How does a small protein take hold of a strand edge flanked by greasy side chains? Backbone amides and carbonyls need hydrogen-bond partners in register, hydrocarbon needs cover, and nearby charges need polar company. That was the problem posed by a site on a HAD-IIB family hydrolase from Eubacterium ventriosum. All structures and outcomes here were computed, by comparing predicted interfaces, and none was measured.

The target sequence: MYSNPLKTNDIKTIIRNAAGINRPIAVATDEKVITNGSEKDLVDYFAIAKMTVDVSEDFDRTVEEDNVYQIMMGGYKEEYHIIVKDTEKAKIAAWWNRAIDIIPKNGGKGIGVNKVLEYYGIDKSQAMAFGDGNNDIEMFEQVGHPIAMGNASDDLKSISEQICGHVAEDGIYYFCKENNLI

The starting minibinder, of 67 residues: MPRDRDWLMTISITARDDDGEGEATFLILITPDSVVMRRPTAPGESRRLRALIRRIERLADALRAAR

In the starting model, the binder's first strand paired with the target's backbone at Gln126, Met128 and Phe130, while its helix lay against the target's Ile172, Tyr173 and Ile182. Each candidate was built on the best design so far, the template, and compared with it.

## Candidate 1: position 32

With leucine in place of the binder's Pro32, the target was predicted to be engaged worse than by the template. The proline had rested in a loop against the target's Tyr120 and Ile122. The variant gave no reliable pose, so its contacts could not be read. Proline restricts the backbone, and perhaps that stiffness had held the loop in shape.

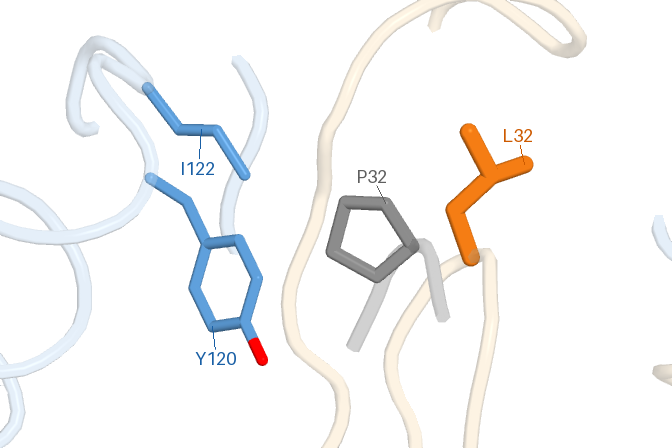
Leucine (orange) in place of Pro32 (gray), laid onto the earlier pose beside the target's Tyr120 and Ile122 (blue). Here and below, any dashes link polar atoms that lie close in one sampled model; some don't hold up in repeat predictions, and the text doesn't count them.

## Candidate 2: position 3

With leucine in place of Arg3, the model suggested, the binder might well bind more avidly. The arginine, in the N-terminal loop, had only grazed the target's Gln126. Leucine settled against the target's Gln126, Met128 and Leu181, and the binder's Asp4 and Arg5 gained backbone hydrogen bonds to that glutamine, although its Met1 left the target's Met128. A hydrophobic anchor had plausibly steadied the whole loop. This became the template.

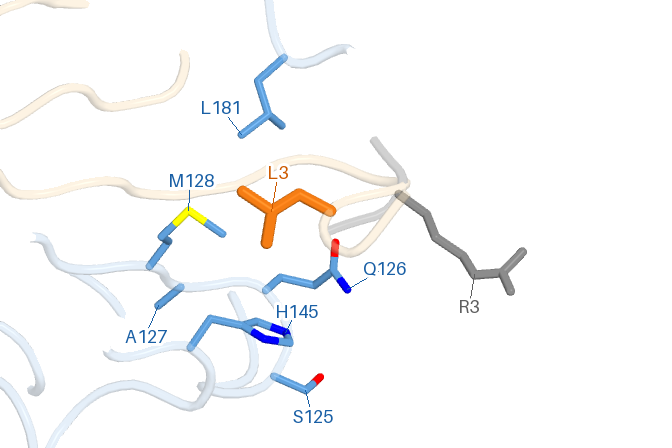
Leucine in place of Arg3, with the old binder laid onto the new pose, near the target's Gln126, Met128 and Leu181.

## Candidate 3: positions 5, 12 and 36

The variant with serine in place of Arg5, tryptophan in place of Ser12 and leucine in place of Val36 was expected to show far weaker binding than the template. Ser12, on the first strand, had hydrogen-bonded to the target's Lys109 and Asp136. Tryptophan kept the backbone pairing but lost those polar bonds. Position 5 gave up its backbone bond to the target's Gln126, and position 36 its faint touch on the target's Ala94 and Trp95. No single edit could be blamed.

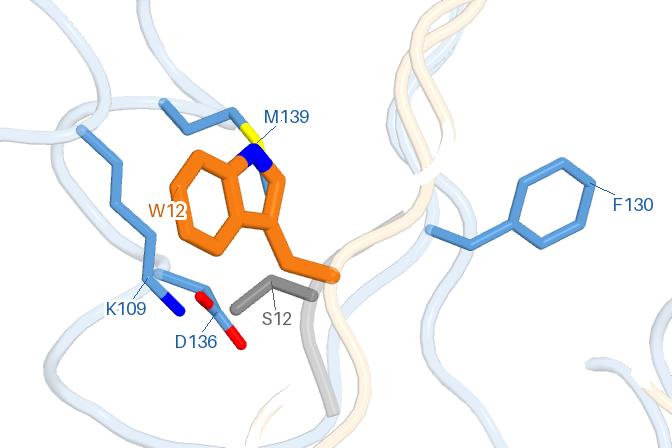
Tryptophan in place of Ser12, with the target's Lys109, Phe130, Asp136 and Met139.

## Candidate 4: position 13

Per the model, binding with proline in place of Ile13 moved neither up nor down to any real extent. Isoleucine had packed from the first strand onto the target's Met149 and Val167, which proline merely brushed. The pose shifted, and the binder's Leu3 lost contacts while its Met1 and Trp7 reached the target's Met128. The gains may have offset the losses, and the template stayed.

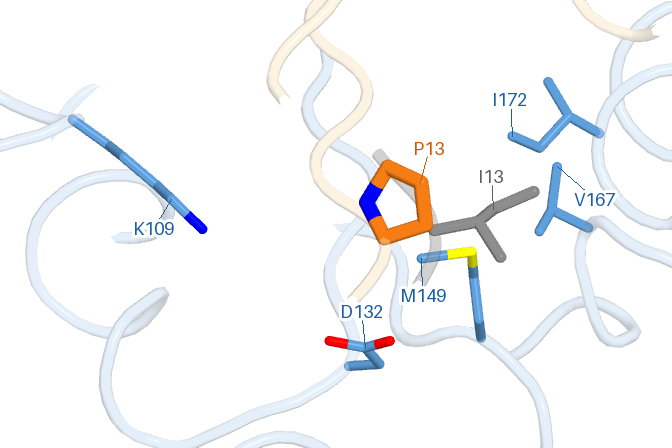
Proline in place of Ile13, near the target's Asp132, Met149 and Val167.

## Candidate 5: position 7

Should the binder carry isoleucine in place of Trp7, the prediction ran, its affinity would fall. Tryptophan had lain against the target's Gln126, and isoleucine reached the target's Ala127 and Met128 as well. But in the same binder loop, Leu3 and Asp4 lost their hold on Gln126. Wider contact at one position had apparently come at the neighbours' expense.

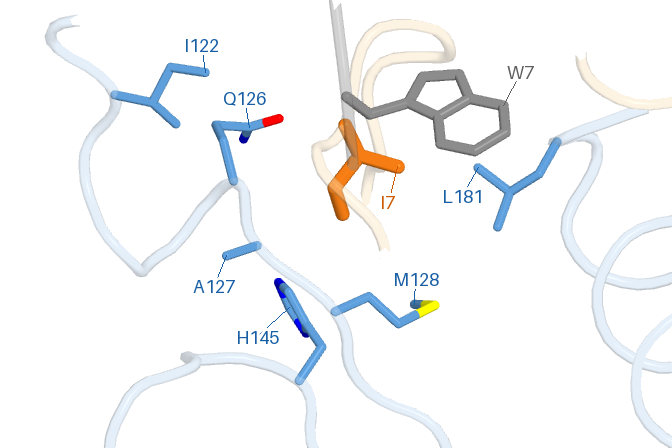
Isoleucine in place of Trp7, beside the target's Gln126, Ala127 and Met128.

## Candidate 6: positions 3, 14 and 38

With threonine in place of Leu3, tyrosine in place of Thr14 and leucine in place of Arg38, modelled engagement of the target was far worse than the template's. Leu3 had been the loop's anchor, Thr14 had hydrogen-bonded to the target's Lys109 and Asp132, and Arg38 had skimmed the target's Ala93, Ala94 and Gly110. No trustworthy pose emerged, and the edits' effects could not be separated.

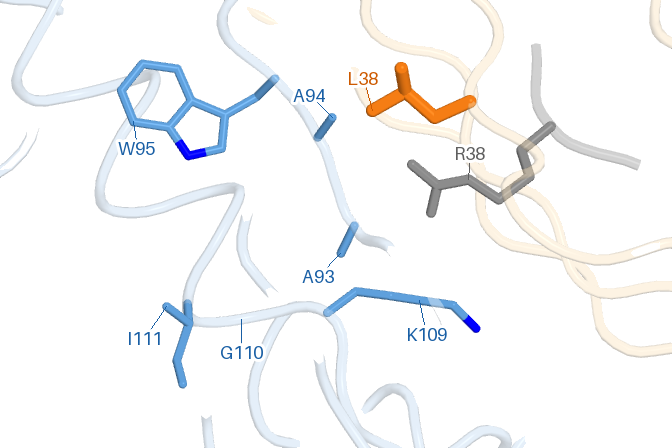
Leucine in place of Arg38, near the target's Ala93, Ala94 and Gly110.

## Candidate 7: position 2

With arginine in place of Pro2, the binder was predicted to bind much as before. Proline had packed on the target's Met128 and His145, whereas arginine hardly reached the target, just brushing Gln126. The binder's Met1 took over the histidine contact, which may have compensated. The edit was not kept.

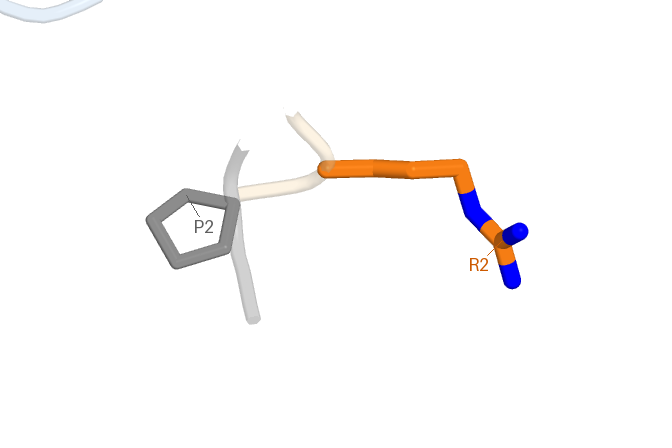
Arginine in place of Pro2, with the old binder laid onto the new pose and no target residue close enough to draw.

## Candidate 8: position 3

The variant with histidine in place of Leu3 was expected to show weaker binding than the template. The more polar ring found no lasting contact where leucine had covered the target's Met128 and Leu181, and the hydrogen bonds from the binder's Asp4 and Arg5 to the target's Gln126 disappeared too. That supported the reading of leucine as an anchor for the loop.

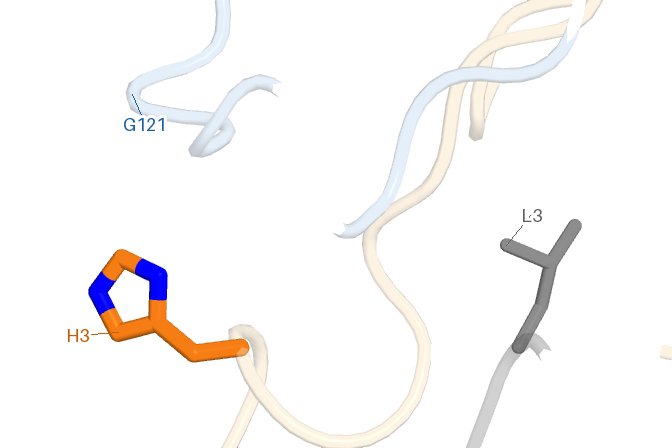
Histidine in place of Leu3, with the old binder laid onto the new pose, near the target's Gly121.

## Candidate 9: position 13

Per the model, binding with valine in place of Ile13 moved upward. Valine, one carbon smaller and likewise suited to a strand, packed on the same target residues, Met149 and Val167. Elsewhere, the binder's Arg55 lost its packing on the target's Asp170. The contacts did not explain the gain, but this became the template.

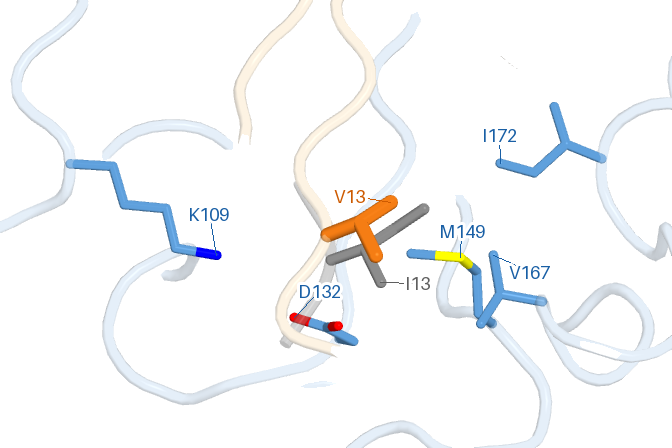
Valine in place of Ile13, beside the target's Met149 and Val167.

## Candidate 10: positions 9, 34 and 63

With leucine in place of Met9, glutamate in place of Ser34 and alanine in place of Leu63, computed affinity fell. Position 9 kept the target's Phe130 but traded Met128 for Leu181, and position 34 made no steady contact in either form. On the binder's helix, Leu63 had covered the target's Cys176, Leu181 and Ile182, while alanine scarcely reached the latter pair. The pose also shifted. Lost hydrophobic cover was a plausible cause, though no edit was tested alone.

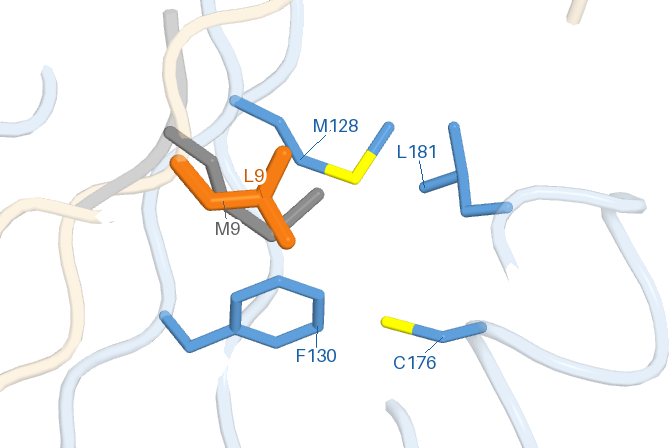
Leucine in place of Met9, among the target's Met128, Phe130, Cys176 and Leu181.

## Candidate 11: position 18

With glutamate in place of Asp18, the target was predicted to be engaged about as well as by the template. Neither acid made a steady contact from this binder loop, so an extra methylene with the same charge presumably mattered little. The template was unchanged.

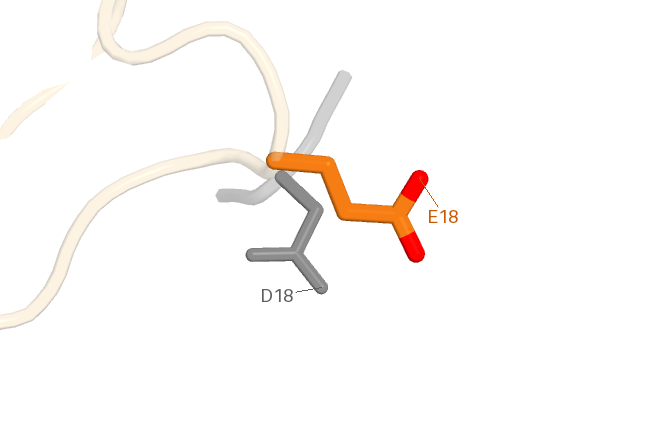
Glutamate in place of Asp18, with the old binder laid onto the new pose and no target residue within drawing range.

## Candidate 12: positions 18, 37 and 40

With glutamate in place of Asp18, arginine in place of Met37 and alanine in place of Pro40, the model suggested more avid binding. None of these positions held the target steadily, before or after. Yet the binder's Pro2 gained a backbone bond to the target's Gln126 and packing on His145, and the binder's Leu52 met the target's Ala168.

Since the glutamate alone had been neutral, the third-strand edits at 37 and 40, or the combination, probably acted indirectly, perhaps through the binder's fold. All three entered the template.

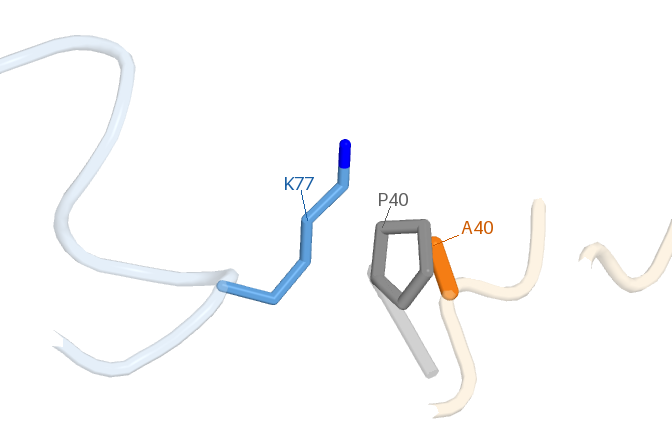
Alanine in place of Pro40, with the old binder laid onto the new pose, near the target's Lys77.

## Candidate 13: positions 7, 11 and 40

The variant with tyrosine in place of Trp7, tryptophan in place of Ile11 and tryptophan in place of Ala40 was expected to bind roughly on par with the template. Tyr7 still lay on the target's Gln126, Trp11 added the target's Phe130 to the existing Ile172 contact, and Trp40 grazed the target's Ile92. Meanwhile the binder's Arg5, Asp6 and Val13 lost contacts. The added bulk brought no net benefit and was not kept.

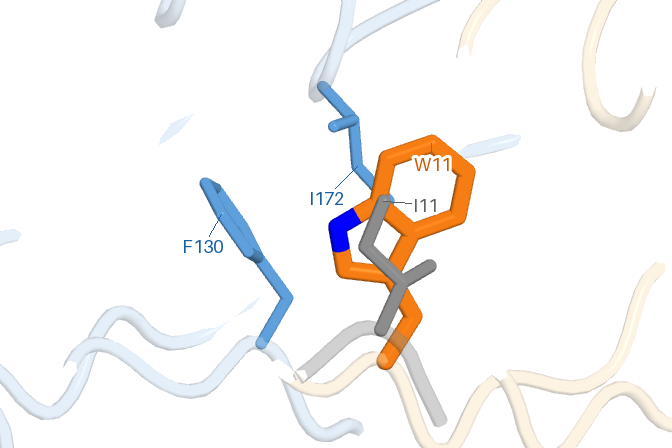
Tryptophan in place of Ile11, against the target's Phe130 and Ile172.

## Candidate 14: position 12

Per the model, binding with methionine in place of Ser12 moved downward. Methionine preserved the backbone pairing with the target's Phe130 and packed on its Lys109, Asp136 and Met139, but could not replace serine's hydrogen bond to Asp136. Tryptophan had lost that same bond earlier. A small hydroxyl seemingly suited this charged spot better than a large, greasy group.

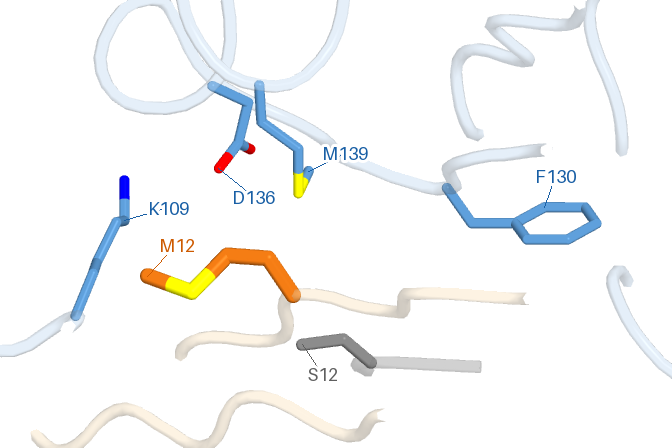
Methionine in place of Ser12, with the target's Lys109, Phe130, Asp136 and Met139.

## Candidate 15: position 52

Should the binder carry phenylalanine in place of Leu52, its affinity was predicted to fall. Leucine had packed from the helix onto the target's Ala168, and the ring met the target's Val167 instead. New contacts from the binder's third strand to the target's Ile92 and Trp95 did not make up the difference. The larger, flatter side chain may have fitted less well.

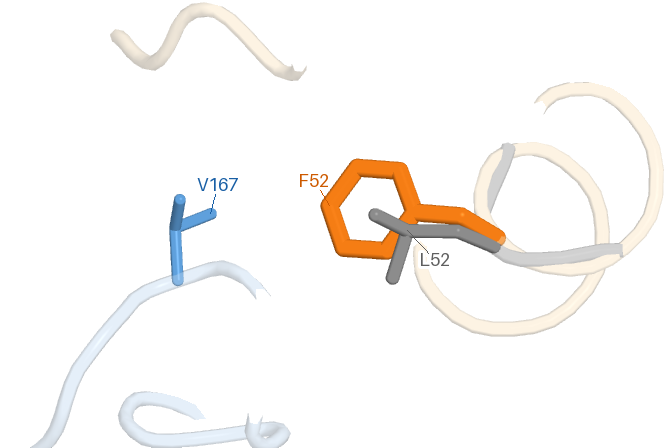
Phenylalanine in place of Leu52, with the old binder laid onto the new pose, beside the target's Val167.

## Candidate 16: position 55

With tyrosine in place of Arg55, the target was predicted to be engaged far worse than by the template. Arginine had formed a salt bridge from the helix to the target's Asp170. Tyrosine still packed there but offered no positive charge, and the binder's Leu52 lost the target's Ala168. The ion pair had probably helped to position this stretch of helix.

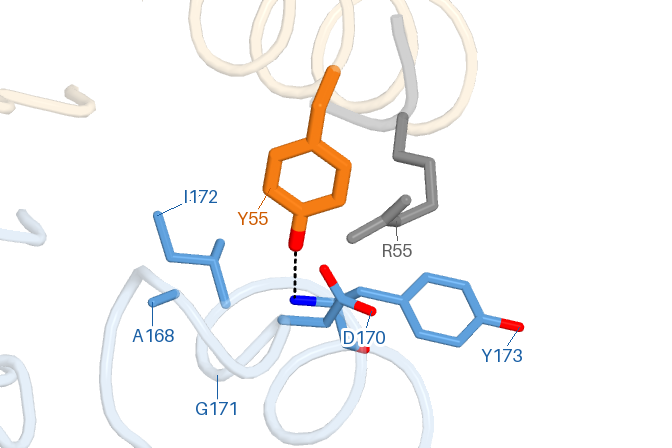
Tyrosine in place of Arg55, near the target's Ala168, Asp170 and Ile172.

## What the predictions favored

The best design was candidate 12, carrying Leu3, Val13, Glu18, Arg37 and Ala40. Its interface was modelled with confidence, and its predicted binding was far better than that of the starting design.

Its sequence: MPLDRDWLMTISVTARDEDGEGEATFLILITPDSVVRRRATAPGESRRLRALIRRIERLADALRAAR

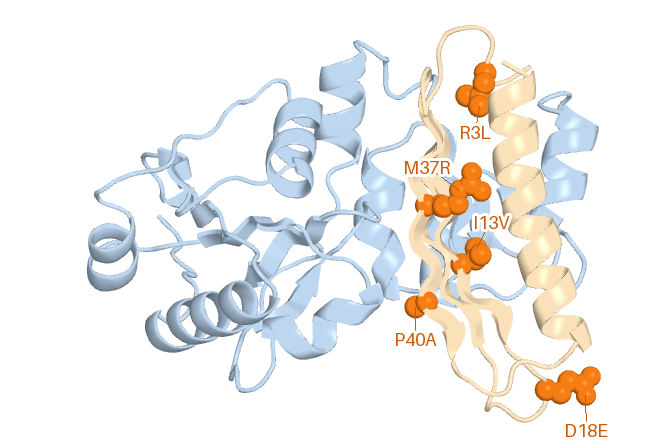
The final complex, with the target pale blue, the binder pale orange and side chains that differ from the start as orange spheres.

The predictions favored a binder strand that paired through Leu8, Thr10 and Ser12 with the target's backbone at Gln126, Met128 and Phe130. Around it they favored aliphatic side chains of modest size: leucine at 3 for the target's Met128 and Leu181, valine at 13 for Met149 and Val167, and leucine at 52 for Ala168. The binder's Leu59 and Leu63 covered the target's hydrophobic surface around Ile172 and Ile182, and its Pro32 sat against the target's Tyr120.

At the target's acids, the predictions favored specific partners: serine at 12 for Asp136 and arginine at 55 for Asp170. They argued against trading those for hydrophobic bulk, placing a polar residue at 3, or putting isoleucine at 7, leucine at 32 or phenylalanine at 52. Extra packing was a poor bargain when it cost a hydrogen bond or a salt bridge.